The target is a HEPN domain-containing protein from the TACK group.

Target sequence: MLDYNEFDRWFKSAKLTLESAKHDVSGGFYNWACFKSQQAAEFAVKAYFYGIGQPKTGHTISSLLNLLNAPQDLIDKAKYLDKLYVPTRYPDVWEEETPAYYYTKKEAEEAIKYAEEIIKYVEELWRMLSQKEKEREER

Starting minibinder sequence: MKKKSKEEEFEEFEELEEEFEEALKELAEKGEKKGVSPQKMNNYMFKLFFKYDEKLEEEFGDNDDYFMNFMLSILEYEAVFHSYVKEANQ

Every structure and outcome here is a model's prediction, and none is a laboratory measurement.

What do Y44P and L75A do to the starting binder? Y44, in helix 2, rests on the target's V93 and W94, while L75, in helix 3, meets its L16, S20 and K36. Predicted affinity falls, so the starting design remains the current lead. P44 makes no lasting contact and A75 only grazes S20. Both give up buried surface, and proline may also strain the helix.

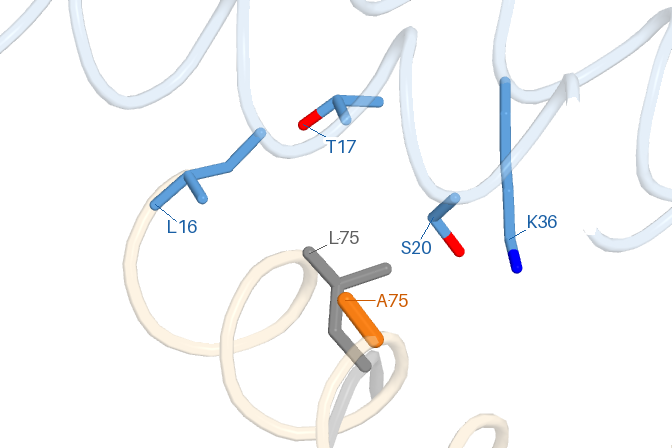
L75A beside target L16, T17, S20 and K36, with the old side chain gray, the new one orange and target residues blue. The close-ups each come from a single predicted structure, whose polar contacts are dashed; the text counts only contacts that most of the models share.

How does H82L fare, at a helix 3 position that leans on the target's F29? Predicted affinity is essentially unchanged, and the current lead stays. Leucine meets F29 too, suggesting that this contact has no special need for histidine's polar ring.

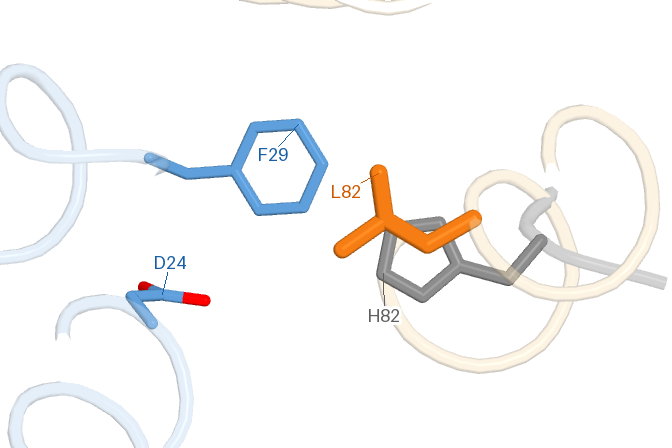
H82L near target D24 and F29.

And M45L, where the binder's methionine lies against the target's W32? The model sees no real difference, so the mutation is not kept. Leucine also reaches W32, and these similarly sized hydrophobic residues seem interchangeable here.

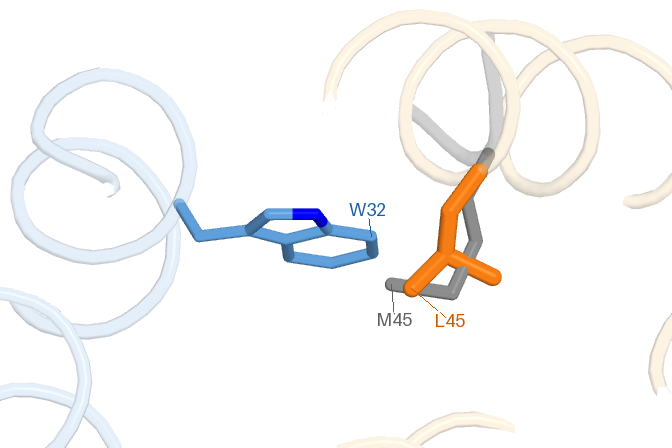
M45L next to target W32.

What if Y44A is paired with K47L? The binder's Y44 covers target V93 and W94; its K47 touches Y90 and V93 and hydrogen-bonds to the E95 backbone. The mutant is about as likely to bind, by the model, and is set aside. A44 still reaches V93 and W94, L47 meets V93, T98 and Y101, and the binder's V36, K40 and M41 close in on W94. This repacking may offset the lost ring and hydrogen bond.

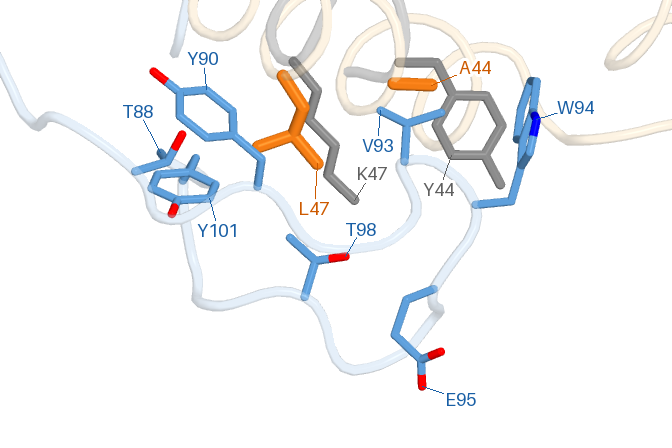
K47L and Y44A with target Y90, V93, W94, E95 and Y101.

What comes of combining M71E and L75M in helix 3? M71 sits among the target's F35, K36 and F43, and L75 against L16, S20 and K36. Predicted affinity falls sharply, and the current lead stands. The model cannot place this binder reliably. Burying a carboxylate between aromatic rings is a plausible cause, though L75M may contribute.

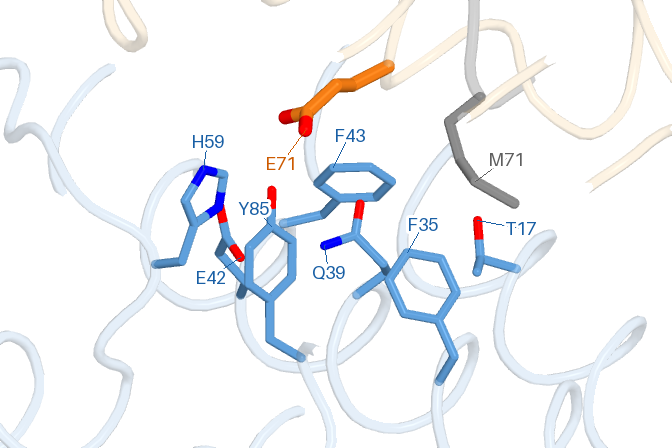
M71E with target F35, Q39, E42 and F43.

How about K40H with L72V? The binder's K40 forms a salt bridge with target E96, and its L72 touches S13. The pair is predicted to destabilize the complex and is dropped. H40 lies against the target's F29 instead, V72 scarcely reaches S13, and the binder's N42 loses its hydrogen bonds to N31 and W32. Helix 2 appears to shift at the expense of its polar contacts.

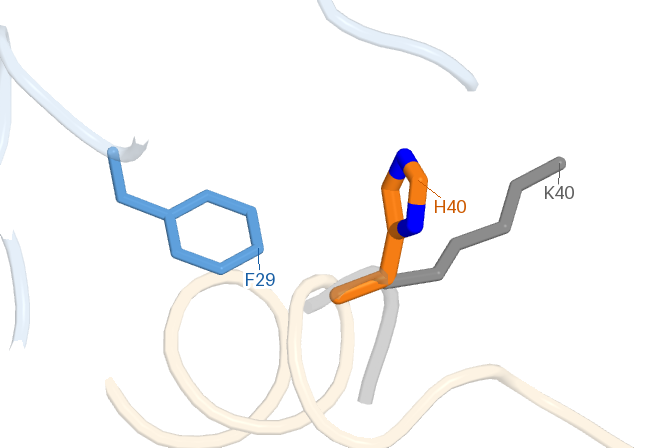
K40H near target F29, with the old binder overlaid on the new pose.

What happens when F46A, K47M and F67Y arrive together? The binder's F46 nestles against target N31, W32 and F35, K47 engages Y90, V93 and the E95 backbone, and F67 meets Q39 and F43. This mutant is far less likely to bind, by the model, and is discarded. No dependable binding arrangement emerges. Removing the F46 ring could leave a cavity, but the mutations cannot be separated here.

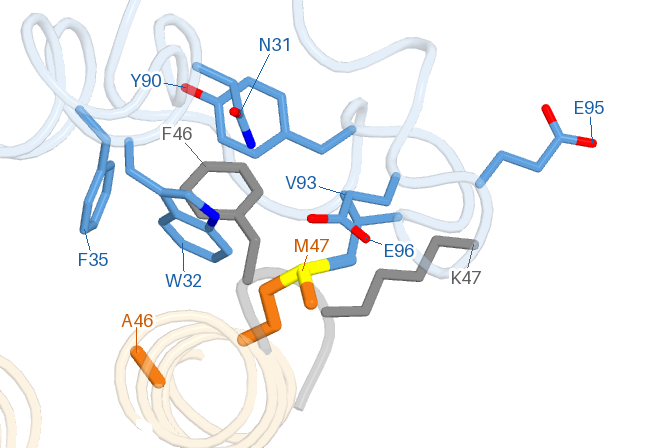
K47M and F46A with target N31, W32, F35, Y90 and V93.

Where do L48A and D64T take the design? The binder's L48 touches target V93. Its D64 lies by W10, forms a salt bridge with K46 and hydrogen-bonds to Y50. Predicted affinity falls, leaving the current lead in place. A48 still meets V93 and T64 still meets W10 and K46, but the salt bridge and hydrogen bond disappear. Losing that negative charge may matter, as may the smaller residue at 48.

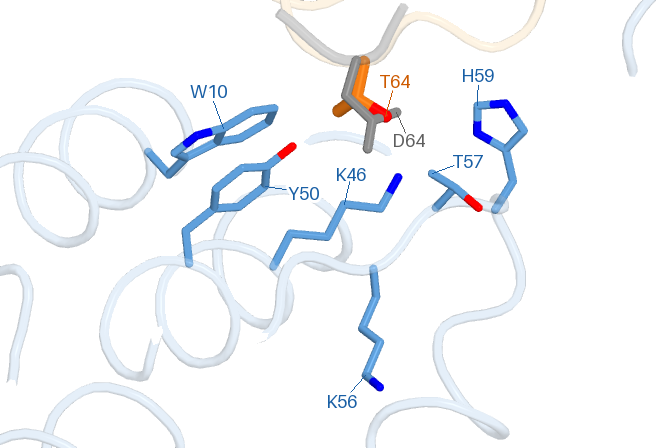
D64T with target W10, K46 and Y50.

What do K47M and F67Y do with the binder's F46 left intact? Again K47 starts against target Y90, V93 and E95, and F67 against Q39 and F43. They are predicted to destabilize the complex severely, and neither is kept. The binder again finds no trustworthy position, so F46A is not needed for that loss. Since leucine was tolerated at 47, suspicion falls on the added hydroxyl at 67, although it is never tested alone.

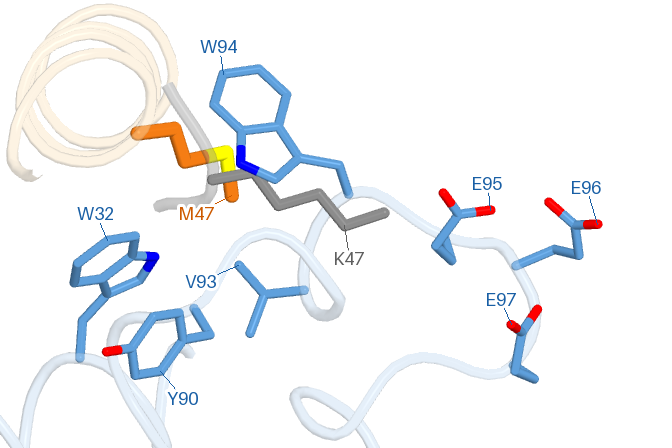
K47M with target Y90, V93, W94 and E95.

How does the binder respond to Q39I and F46E? Its Q39 only brushes the target's G27 and F29, whereas F46 fits against N31, W32 and F35. By the model, binding becomes less likely, and the current lead holds. I39 settles on F29, but E46 retains only W32, and the binder's N42 and N43 lose their hydrogen bonds to the target. A charged residue probably suits this aromatic patch poorly.

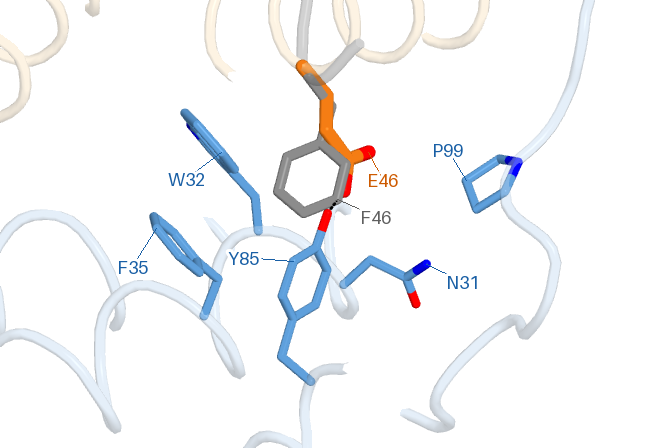
F46E with target N31, W32 and F35.

What of K47V together with D53R? The binder's K47 contacts target Y90, V93 and the E95 backbone, while D53 hardly reaches Y85. Predicted affinity rises, and this mutant becomes the current lead. V47 sits against V93 and Y101, and R53 both lies along Y85 and hydrogen-bonds to it. Arginine's reach offers an explanation, though valine may share the credit. The gain comes despite losing the salt bridge from binder K40 to target E96.

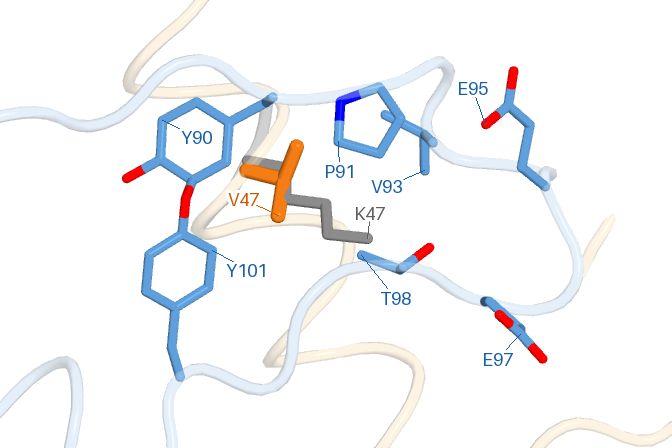
K47V with target Y90, V93, E95 and Y101.

What follows from N42V, M45F and R53Q? The binder's N42 touches target F29 and hydrogen-bonds to W32, M45 rests on W32, and R53 holds Y85. The trio is predicted to destabilize the complex and is not adopted. V42 and F45 keep the nonpolar contacts, but the hydrogen bond from 42 goes, and Q53 only skims F35 and Y85. Lost hydrogen bonding at either position could be responsible.

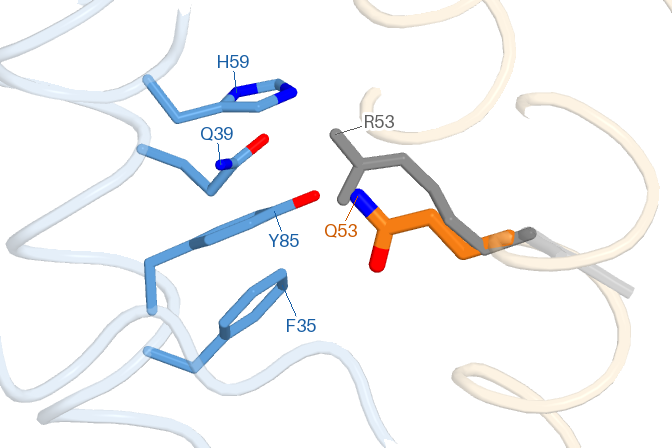
R53Q with target F35, Q39, H59 and Y85.

What does E78Q do on its own? The binder's E78 forms a salt bridge with target K36 and also sits near D24. The mutant is more likely to bind, by the model, and takes over as the current lead. Q78 hydrogen-bonds to K36 and lies against W32. The neutral amide probably removes repulsion from D24 while preserving a link to the lysine, so a salt bridge has to be judged with its neighbors.

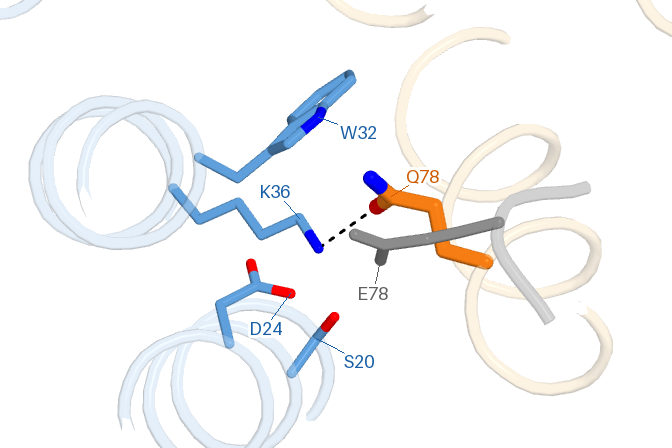
E78Q with target S20, D24, W32 and K36.

How does F50I play out, given that the binder's F50 now contacts target F35 and P87? Predicted affinity falls, and phenylalanine stays. I50 makes only glancing contact with F35, V86 and T88, and the hydrogen bonds from binder R53 to Y85 and binder D62 to H59 vanish. In this setting, the shorter side chain seems to fill the space less well.

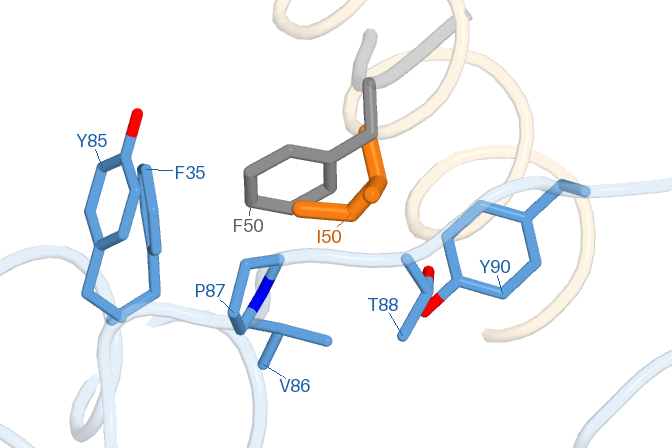
F50I with target F35, V86, P87 and T88.

And if F50I is accompanied by N42W? The binder's F50 starts against target F35 and P87, while N42 touches F29 and hydrogen-bonds to W32 through both side chain and backbone. Predicted affinity stays about level with the current lead, which is retained. W42 spans F29 and W32 and keeps the backbone bond, while I50 now meets F35 and Y90. Compared with F50I alone, tryptophan appears to compensate, perhaps by adding surface and reseating the helix.

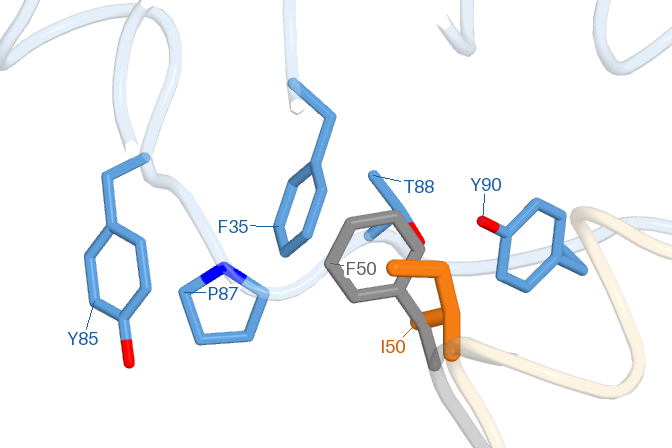
F50I with target F35, Y85, P87 and Y90.

What is the effect of F46V, at the binder position facing target N31, W32 and F35? It is predicted to destabilize the complex greatly and is rejected. V46 touches N31, W32 and Y101 but misses F35, and the binder's R53 and D62 lose their hydrogen bonds to Y85 and H59. Hydrophobicity alone seems insufficient: the large ring probably helps position the surrounding interface.

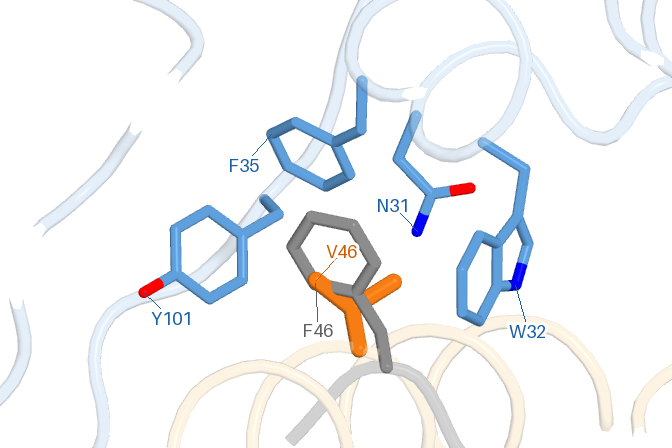
F46V with target N31, W32, F35 and Y101.

What do K30E, V47N and D65K add up to? The binder's K30 lies on target W94, V47 touches V93, and D65 forms a salt bridge with R9. Predicted affinity rises, and all three enter the current lead. E30 keeps the W94 contact. N47 hydrogen-bonds to Y101 and to the backbone of V93 and E95, while binder Y44 gains a hydrogen bond to E96. K65 pairs with E6 and touches Y50, despite sitting near the positive R9. The network around N47 is an appealing explanation, but no mutation is isolated.

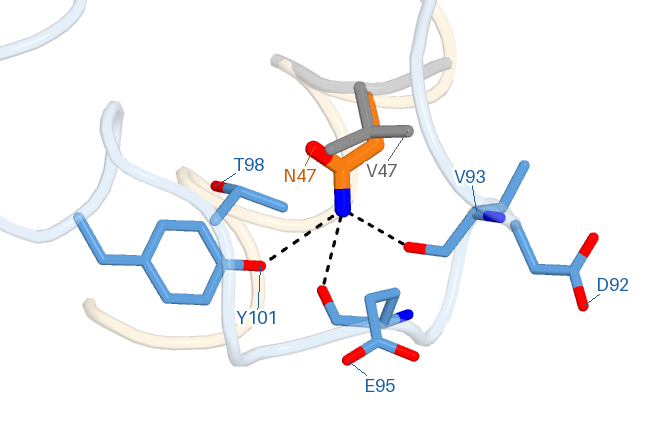
V47N with target V93, E95 and Y101.

How do F50V and M68E compare with this design? The binder's F50 contacts target F35, V86 and Y90, and M68 lies among R9, W10, S13 and F43. The model finds the mutant much less likely to bind, so the current lead stands. V50 barely reaches T88. E68 gains a salt bridge with R9 and a hydrogen bond to S13 but loses F43, and binder K65 lets go of E6. The new polar bonds apparently cannot repay the lost hydrophobic packing.

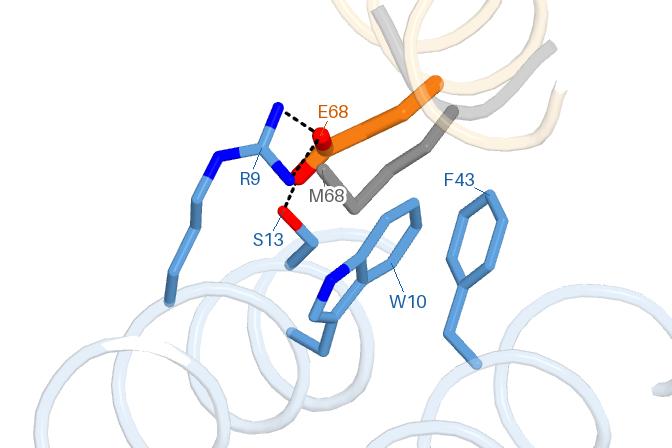
M68E with target R9, W10, S13 and F43.

What results from M41I, N47V and N63S? The binder's M41 and N63 have no stable target contacts, while N47 hydrogen-bonds to target Y101 and the V93 and E95 backbone. Predicted affinity falls, and the mutations are left behind. I41 and S63 remain out of contact, and V47 touches only Y90. This supports a role for asparagine's hydrogen bonds, though indirect effects of the other mutations remain possible.

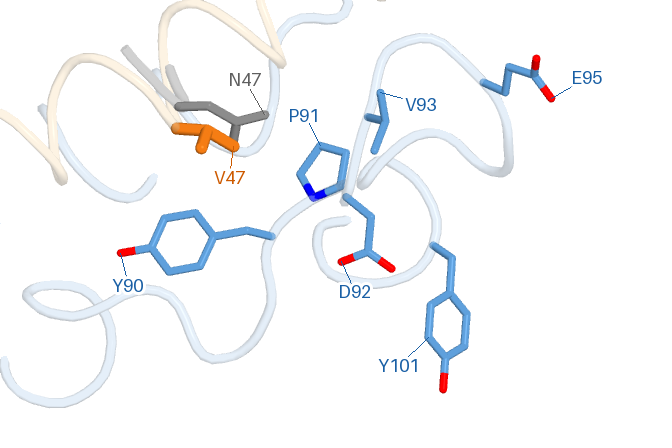
N47V with target Y90, V93, E95 and Y101.

The best design overall carries K30E, K47N, D53R, D65K and E78Q. Its interface is modelled with confidence, and its predicted affinity is far above that of the start.

Final sequence: MKKKSKEEEFEEFEELEEEFEEALKELAEEGEKKGVSPQKMNNYMFNLFFKYREKLEEEFGDNDKYFMNFMLSILEYQAVFHSYVKEANQ

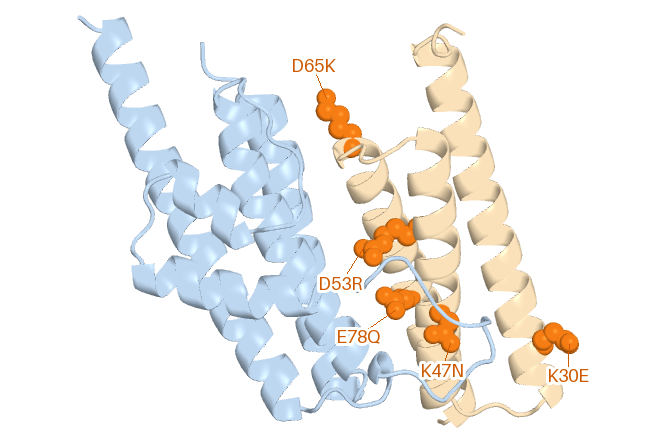
The final complex, with the target pale blue, the binder pale orange and side chains that differ from the start as orange spheres.

So what does this target want? The predictions favor a hydrophobic core on binder helices 2 and 3. The clearest need is a large aromatic residue at 46, against target W32 and F35. Phenylalanine is also favored at 50, although tryptophan at 42 can offset isoleucine there. Mutants with combined changes suggest keeping the binder's F67, its M68 and M71 against target F43, and its L75 near S20 and K36. Binder positions 45 and 82 accept leucine without predicted gain.

Around this core, the predictions favor well-matched polar groups on the binder: neutral glutamine at 78 between target D24 and K36 and, on less direct evidence, asparagine at 47 for the V93 to E95 backbone, arginine at 53 for Y85, and aspartate at 64 for K46. They argue against shrinking the central aromatic residues, putting carboxylates at 46, 68 or 71, placing proline at 44, or keeping a negative charge beside the target's D24.